Client: One tyrosine stands out on my target, a glutaredoxin family protein from Gammaproteobacteria: it sits in a loop and touches both chains of my starting antibody Fv.

The target is: MAAAALQLFSRRGCHLCEDFERALQAWLEVHAPGLALEVIDIDGDEDLRKRYNADVPLLMLGDRLVLQYFFESDRMAQVVRQHV

The starting design is: VH: QVQLVQSGAEVKKPGSSVKVSCKASGGIIGDFAISWVRQAPGQGLEWMGWIIPIDGTTNYAQKFQGRVIITADESSNTAYMELNSLKSEDTAVYYCAKENILWKDGIVSPADGALGIWGQGTMVTVSS VL: DIVLTQTPLSLPVSLGDQASISCRSSQSILNEYGHSLLHWYLQKPGQSPKLLIYKVSNQHSGVPDRFSGSGSGTDFTLKISRVEAEDLGVYFCSQGLEDYPVTFGAGTKLELK

Folding the sequences together gives this model.
């Protein structure tokens, strides 16, 4: 079974986004190294900008909203546990 | 994608109660909040309250406090709204709707009040 | 409670027209993250409401580009650049500020002349 990928909708020059990505990558390396992460720059696509401008950083797993704005390790553990 | 499917229409007498179900599919009810909104015939939308199923917290509009009970069952992926002491003015279509939640500092709360997915509605008619 | 006042209540149009709907809040609906929590819905006859625009200007998934939202403070606007038949129905604004009950505007009926 192909592993599902996390998608982090993000923006360059956004301190919340940079902090979130750093915390997420560190957590994944320790707790879920096999779970892929795709970082998506919303400013690279007009439609993404219109869709997500006020939402970033936004972490999705498929259609599932995992976290928004702030990294939360307990929520990440919950989601990963359910994903196994 | 998340879908919300509600129970069927009900005809009730004044003074009785109704319990409407809202089953989620394509998603886990513990990932979001469920709001209940009603619409009397020819009228606008009226928010009744919400539940965050993951921690069981609820918030009810003051107008319905004491008459409405909103619950959720994560094992069946279903939310419920019970309205007691029905009156003729409670005749309306009752909707459940999905609202995103925000996780911060170990606390879960509604994110922004945007209702992104709605059930099909349940007509409740209260008549003698 | 936060009151939302929509204008107009009825908006007759011809297909292809530009349409503009106003929503004014009785107080600020700005949250602690700097976003005004103003949302727009369309309810077509016999259907559930559907989210179009959230947090003033963010397009909900699947919503055509002809819909756009703008505004700041207490004044907000939904625009439809070219009205199509499928756009007819009642438009509601709503607000979702956390410490207040969710409220809706009275609705604007977009209908053919």
């Amino acid at each position: 079974m192909a592993a599902a990928a996390l998608q982090l909708f993000s923006r360059r020059g956004c301190h919340l986004c940079e902090d979130f990505e750093r915390a997420l990558q560190a957590w994944l390396e320790v707790h879920a190294p096999g779970l892929a992460l795709e970082v998506i720059d919303i400013d690279g696509d007009e439609d993404l900008r219109k869709r997500y401008n006020a939402d970033v950083p936004l972490l999705m797993l498929g259609d599932r909203l995992v976290l928004q704005y702030f990294f939360e390790s307990d929520r990440m553990a919950q989601v990963v546990r359910q994903h196994v | 994608q998340v879908q919300l499917v509600q129970s069927g229409a009900e005809v009730k007498k004044p003074g009785s109660s109704v319990k409407v179900s809202c089953k989620a599919s394509g998603g886990i009810i513990g990932d979001f909040a469920i709001s209940w909104v009603r619409q009397a015939p020819g009228q606008g939308l009226e928010w009744m309250g919400w539940i965050i199923p993951i921690d069981g917290t609820t918030n009810y509009a003051q107008k319905f406090q004491g008459r409405v009970i909103i619950t959720a069952d994560e094992s069946s992926n279903t939310a419920y709204m019970e309205l007691n002491s029905l009156k003729s003015e409670d005749t309306a279509v009752y909707y459940c709707a999905k609202e995103n939640i925000l996780w911060k500092d170990g606390i879960v709360s509604p994110a922004d009040g945007a209702l992104g997915i709605w059930g099909q509605g349940t007509m409740v008619t209260v008549s003698s | 409670d936060i009151v939302l006042t929509q204008t107009p209540l009825s908006l007759p149009v011809s297909l292809g027209d530009q349409a503009s709907i106003s929503c004014r809040s009785s107080q600020s609906i700005l949250n602690e993250y700097g976003h005004s929590l103003l949302h727009w819905y369309l309810q077509k006859p016999g259907q559930s409401p559907k989210l179009l625009i959230y947090k003033v200007s963010n397009q909900h998934s699947g919503v055509p580009d002809r819909f756009s939202g703008s505004g700041s403070g207490t004044d907000f606007t939904l625009k439809i650049s070219r009205v199509e038949a499928e756009d007819l129905g009642v438009y509601f604004c709503s607000q979702g500020l956390e410490d207040y009950p969710v409220t809706f505007g009275a609705g604007t009926k977009l209908e053919l002349k």

Consultant: Every structure and outcome here is computed from models of the interface rather than measured. Numbering runs sequentially along each chain. Residues marked heavy or light are the antibody's; the rest, like that tyrosine, Tyr69, are the target's.

Client: The first trial puts aspartate in place of heavy Ile28 and histidine in place of light Lys55. What happens?

Consultant: The calculation disfavors it. Heavy Ile28 only grazes the target, but light Lys55, in CDR-L2, makes a salt bridge with Asp55 and hydrogen bonds to Tyr69 and the Ala54 backbone. The shorter, mostly neutral histidine loses these, and neighboring hydrogen bonds go too, which probably explains the decline.

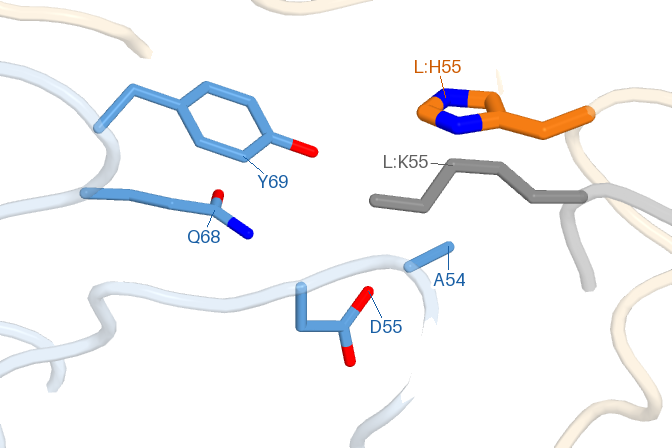
Histidine in place of light Lys55 near Ala54, Asp55 and Tyr69, with the old side chain gray, the new orange and target residues blue. The close-ups each come from a single predicted structure, whose polar contacts are dashed; the description keeps to bonds found in a majority of the models.

Client: What about serine in place of heavy Asp31 and glutamine in place of heavy Lys104?

Consultant: That is predicted to diminish binding sharply, and no reliable pose emerges. Heavy Asp31, in CDR-H1, forms salt bridges with Arg64 and Arg75, which neutral serine cannot do. Heavy Lys104 rests on Phe70, so either swap could matter.

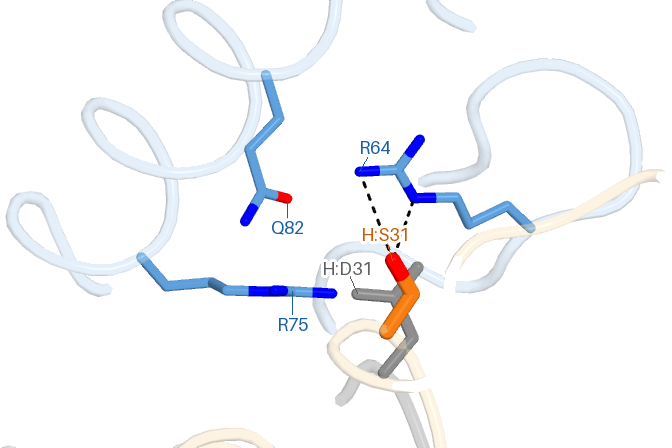
Serine in place of heavy Asp31, with Arg64 and Arg75.

Client: Methionine in place of heavy Ile28, with threonine in place of heavy Ile54?

Consultant: This pair is favored and becomes the current lead. Flexible methionine lies against Arg64, which isoleucine only brushes, while threonine gives up a faint CDR-H2 contact with Gln78. The added packing may help, but the swaps arrive together.

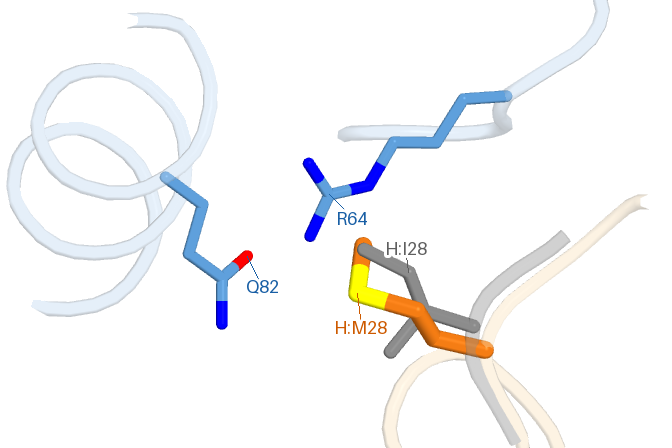
Methionine in place of heavy Ile28, with Arg64 and Gln82.

Client: On that design, how do arginine in place of heavy Asp31 and proline in place of light Ser61 fare?

Consultant: They are strongly disfavored, leaving no trustworthy pose. A positive charge replaces the partner of Arg64 and Arg75, so repulsion is plausible. Light Ser61 hardly reaches Arg51, though proline could strain its loop.

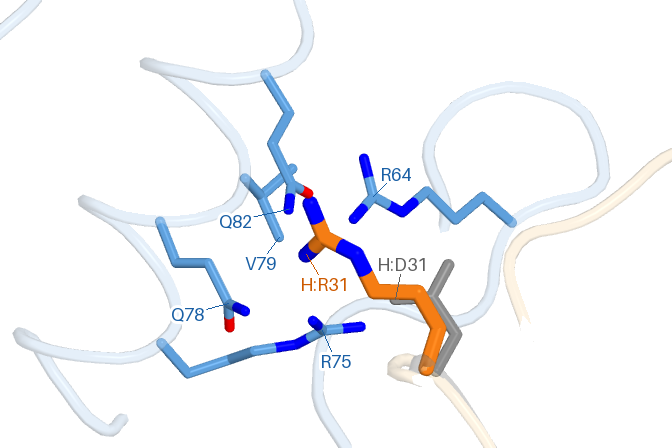
Arginine in place of heavy Asp31, overlaid on the earlier pose near Arg64 and Arg75.

Client: And proline in place of heavy Asp31, with aspartate in place of heavy Ala111?

Consultant: Predicted binding drops steeply, and the model cannot place the antibody with confidence. Proline offers the two arginines no charge, and the new aspartate puts one in CDR-H3, where alanine just skims Gln68.

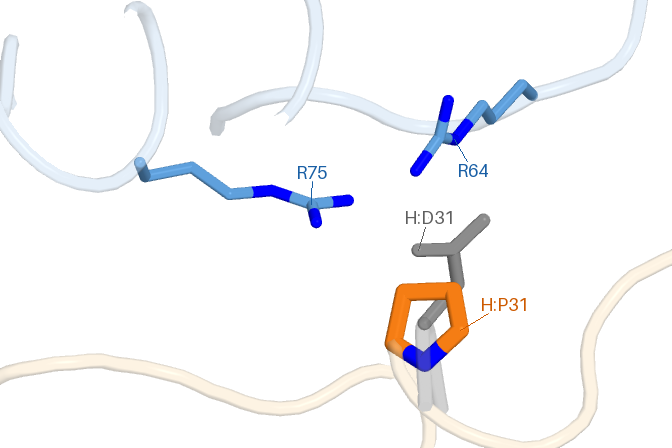
Proline in place of heavy Asp31, superimposed on the earlier pose beside Arg64 and Arg75.

Client: Suppose tryptophan goes in place of heavy Leu102 and serine in place of light Asn58.

Consultant: The calculation disfavors that. Leucine, in CDR-H3, fits against Gln68 and Tyr69, whereas the bulkier tryptophan keeps only Tyr69. Light Asn58 loosely follows the stretch from Lys50 to Asp55, and serine reaches less of it. Both losses may contribute.

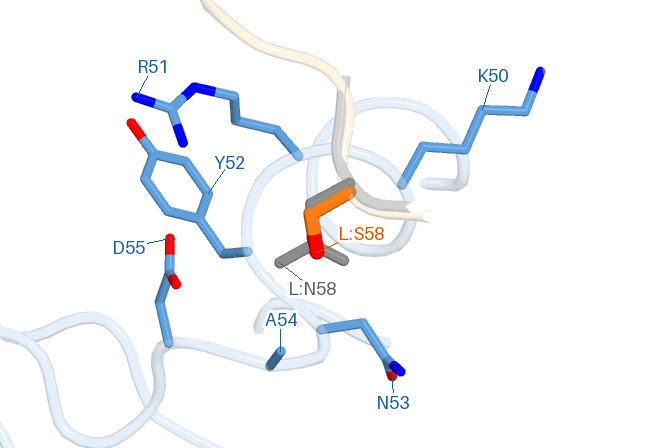
Serine in place of light Asn58, alongside Lys50 through Asp55.

Client: Take tyrosine in place of heavy Asp31, glutamine in place of heavy Asp105, aspartate in place of light Tyr33 and arginine in place of light Lys55.

Consultant: Together they are heavily disfavored, with no dependable pose. The acid facing Arg64 and Arg75 goes, as does the CDR-L1 ring lying on Tyr69 and Phe70. Any relief from removing heavy Asp105's negative charge near Glu72 is hidden.

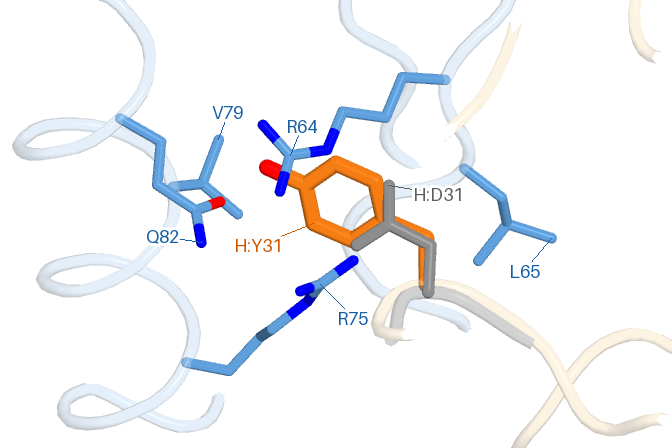
Tyrosine in place of heavy Asp31, set on the earlier pose near Arg64 and Arg75.

Client: Valine in place of heavy Asn100 and serine in place of heavy Leu102?

Consultant: A large loss of binding is predicted, and the pose becomes uncertain. In the current lead, heavy Asn100 sits against Leu65 and heavy Leu102 against Gln68 and Tyr69. Small, polar serine is probably a poor substitute for leucine's packing, though valine may share the blame.

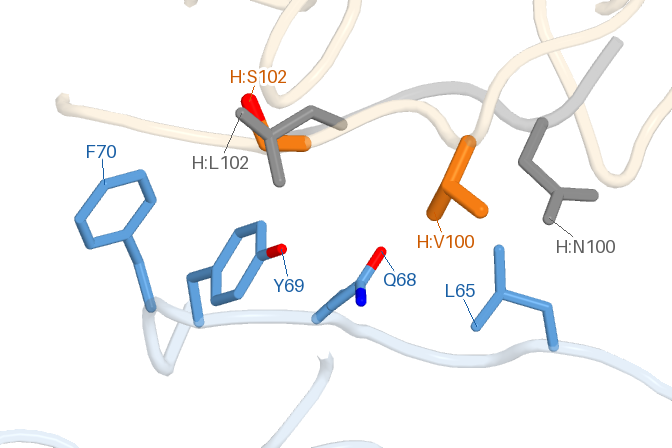
Serine in place of heavy Leu102 and valine in place of heavy Asn100, with Leu65, Gln68 and Tyr69.

Client: How about arginine in place of heavy Met28, tyrosine in place of heavy Trp103, and leucine in place of both light Ser57 and light Asn58?

Consultant: The set is disfavored. Tyrosine keeps tryptophan's contacts with Leu67, Glu72 and Arg75 and adds a hydrogen bond to Arg75. Light Leu58 settles on Asn53 and Ala54, while light Leu57 makes no stable contact. The arginine touches Gln82 but brings positive charge close to Arg64, which may outweigh any gains.

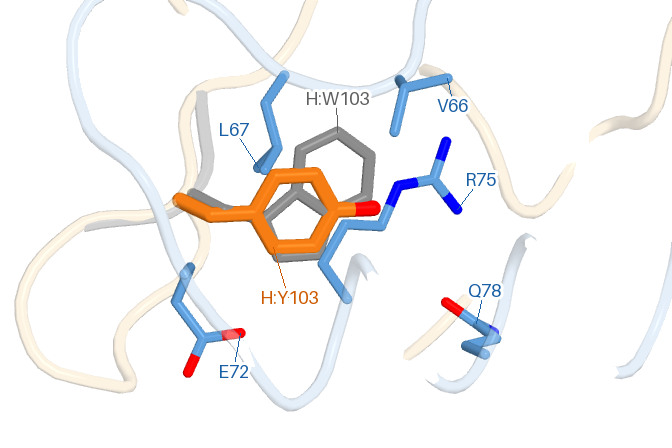
Tyrosine in place of heavy Trp103, among Leu67, Glu72 and Arg75.

Client: What of serine in place of heavy Leu102, with glutamate in place of light Tyr54, light Ser57 and light Gln59?

Consultant: Those are predicted to diminish binding greatly. Serine loses leucine's packing, and heavy Asp105's backbone bond to Glu72 disappears. At framework position light 54, hydrogen bonds to Arg51 and Asp55 give way to a like charge near Asp55. Light Glu57 gains a bond to Asn53 and light Glu59 keeps the backbone bond to Lys50, apparently without compensating.

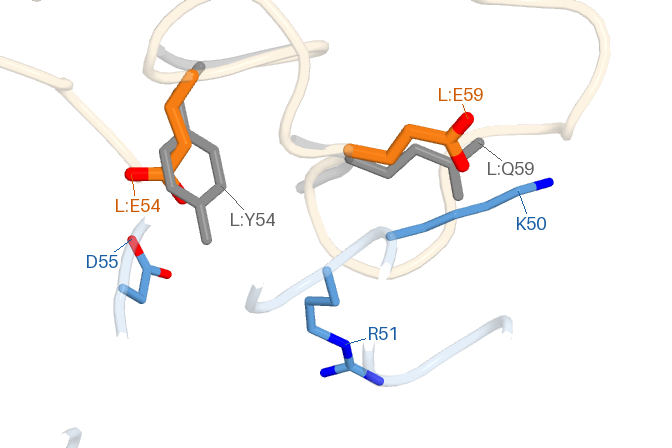
Glutamate in place of light Tyr54 and light Gln59, with Lys50, Arg51 and Asp55.

Client: Isoleucine in place of heavy Met28 and leucine in place of heavy Ala111?

Consultant: Predicted binding is essentially unchanged, so the current lead stays. Isoleucine loosens the contact with Arg64. The new leucine reaches Tyr69, but light Tyr33 leaves that ring and heavy Leu102 shifts from Gln68 to Phe70. Gains and losses seem to cancel.

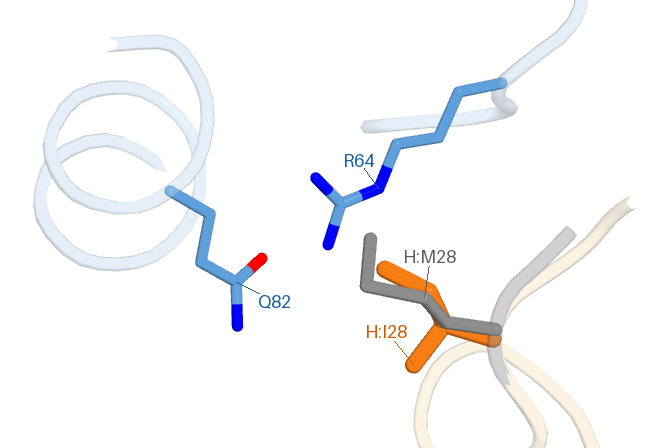
Isoleucine in place of heavy Met28, near Arg64 and Gln82.

Client: Phenylalanine in place of heavy Trp103, plus glycine in place of light Tyr100?

Consultant: This is disfavored, and the contacts don't explain why. Phenylalanine still meets Leu67, Glu72 and Arg75, and light position 100, in CDR-L3, has no lasting target contact either way.

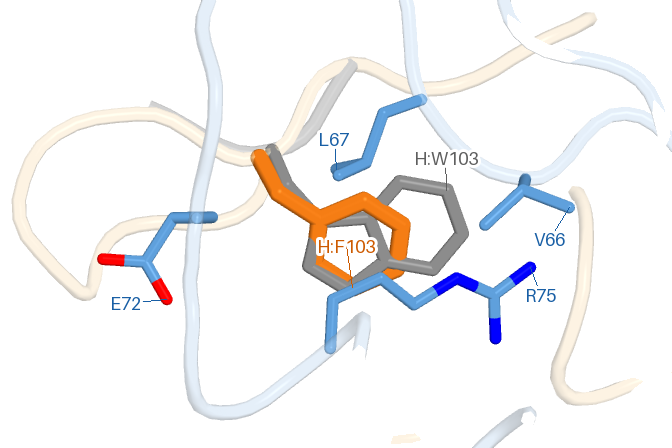
Phenylalanine in place of heavy Trp103, with Leu67, Glu72 and Arg75.

Client: Isoleucine in place of heavy Ala111 and tyrosine in place of light His35?

Consultant: These are predicted to boost binding, and both enter the current lead. Isoleucine presses on Gln68 as heavy Leu102 lets go of it. Tyrosine drops histidine's hydrogen bond to the Ala54 backbone but stays against Ala54 and Tyr69, while light Tyr33 leaves Tyr69. The larger side chains may fill this region better.

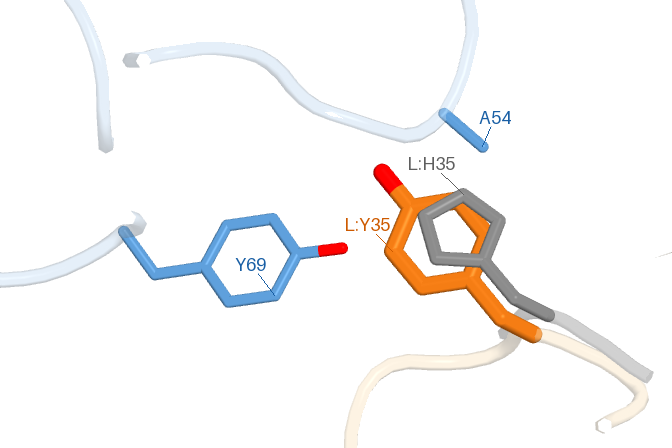
Tyrosine in place of light His35, beside Ala54 and Tyr69.

Client: From there, serine in place of heavy Gly106 and arginine in place of light Asn58?

Consultant: The calculation strongly disfavors the pair and finds no convincing pose. Heavy Gly106 bonds to Glu72 through its backbone, perhaps in a shape that suits only glycine. In the current lead, light Asn58 bonds to the backbone of Asn53 and Ala54, where arginine may be too long.

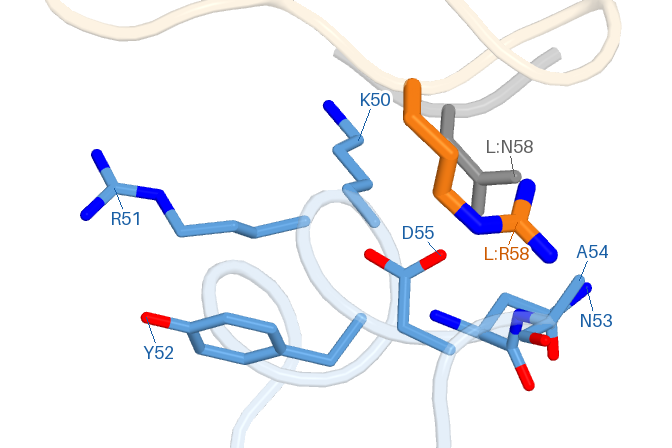
Arginine in place of light Asn58, along Lys50 through Asp55.

Client: Consider aspartate in place of heavy Asn100, leucine in place of heavy Trp103, glutamate in place of heavy Gly106 and methionine in place of light Tyr35.

Consultant: Predicted binding falls a long way, without a credible pose. Rings vanish from the Leu67 and Tyr69 patches, the contact with Leu65 is altered, and an acid replaces the glycine beside Glu72. No single cause can be separated.

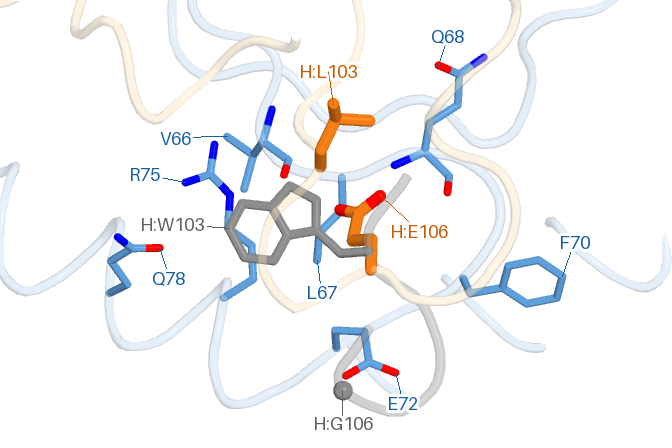
Leucine in place of heavy Trp103 and glutamate in place of heavy Gly106, overlaid on the earlier pose near Leu67, Glu72 and Arg75.

Client: And isoleucine in place of heavy Met28, tyrosine in place of heavy Trp103, tryptophan in place of light Tyr33 and aspartate in place of light Tyr54?

Consultant: The calculation favors this set, and it becomes the current lead. Light Trp33 spans Leu16, Tyr69 and Phe70, where tyrosine covers only Phe70. Heavy Tyr103 again bonds to Arg75, and heavy position 28 merely skims Arg64 either way. The aspartate loses tyrosine's hydrogen bonds and sits near Asp55, and light Lys55 loses its bonds to Ala54 and Tyr69, though light Asn58 gains one to Asp55. The wider aromatic contact plausibly offsets those costs.

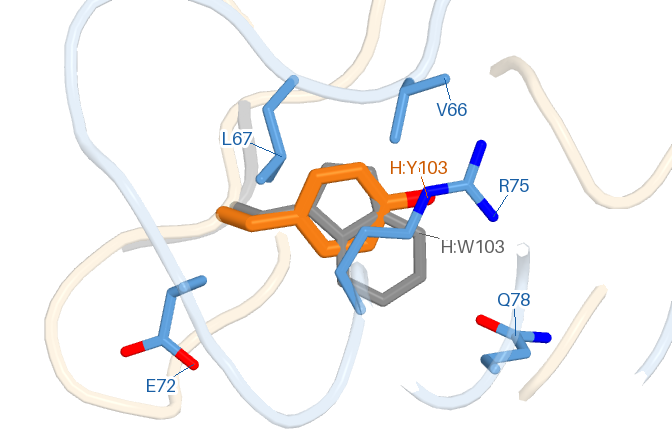
Tyrosine in place of heavy Trp103, against Leu67, Glu72 and Arg75.

Client: Which design is best overall?

Consultant: That one, strongly favored over the start and with a confident predicted interface. It carries heavy Thr54, Tyr103 and Ile111, and light Trp33, Tyr35 and Asp54.

Its sequence is: VH: QVQLVQSGAEVKKPGSSVKVSCKASGGIIGDFAISWVRQAPGQGLEWMGWIIPTDGTTNYAQKFQGRVIITADESSNTAYMELNSLKSEDTAVYYCAKENILYKDGIVSPIDGALGIWGQGTMVTVSS VL: DIVLTQTPLSLPVSLGDQASISCRSSQSILNEWGYSLLHWYLQKPGQSPKLLIDKVSNQHSGVPDRFSGSGSGTDFTLKISRVEAEDLGVYFCSQGLEDYPVTFGAGTKLELK

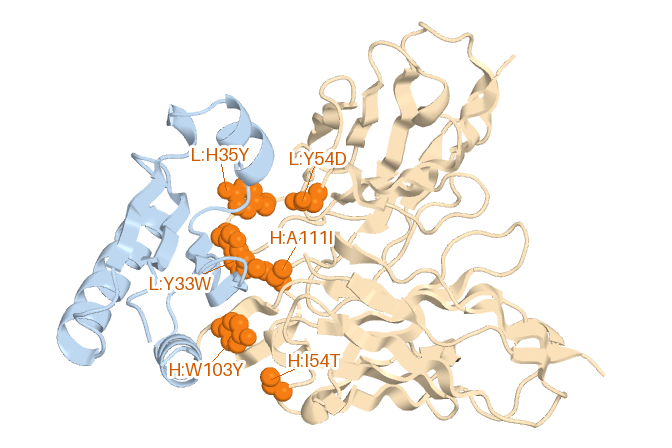
The final complex, with the target pale blue, the binder pale orange and side chains that differ from the start as orange spheres.

Client: So what does this target want from a binder?

Consultant: The predictions favor aspartate at heavy 31, facing Arg64 and Arg75; every trial replacing it loses the pose, though always alongside other swaps. Around Gln68, Tyr69 and Phe70, they favor aromatic rings at light 33 and 35, leucine at heavy 102 and isoleucine at heavy 111. Against Leu67, Glu72 and Arg75, heavy 103 suits a ring that can donate a hydrogen bond, tyrosine or tryptophan. Light Lys55 pairs with Asp55, light Asp65 pairs with Lys50, and light Asn58 bonds to the backbone between them.

They lean against positive charge near Arg64, serine at heavy 102, and replacing heavy Asn100 or Gly106. An acid at light 54 appears in both a favored and a disfavored set, so its own effect remains unresolved.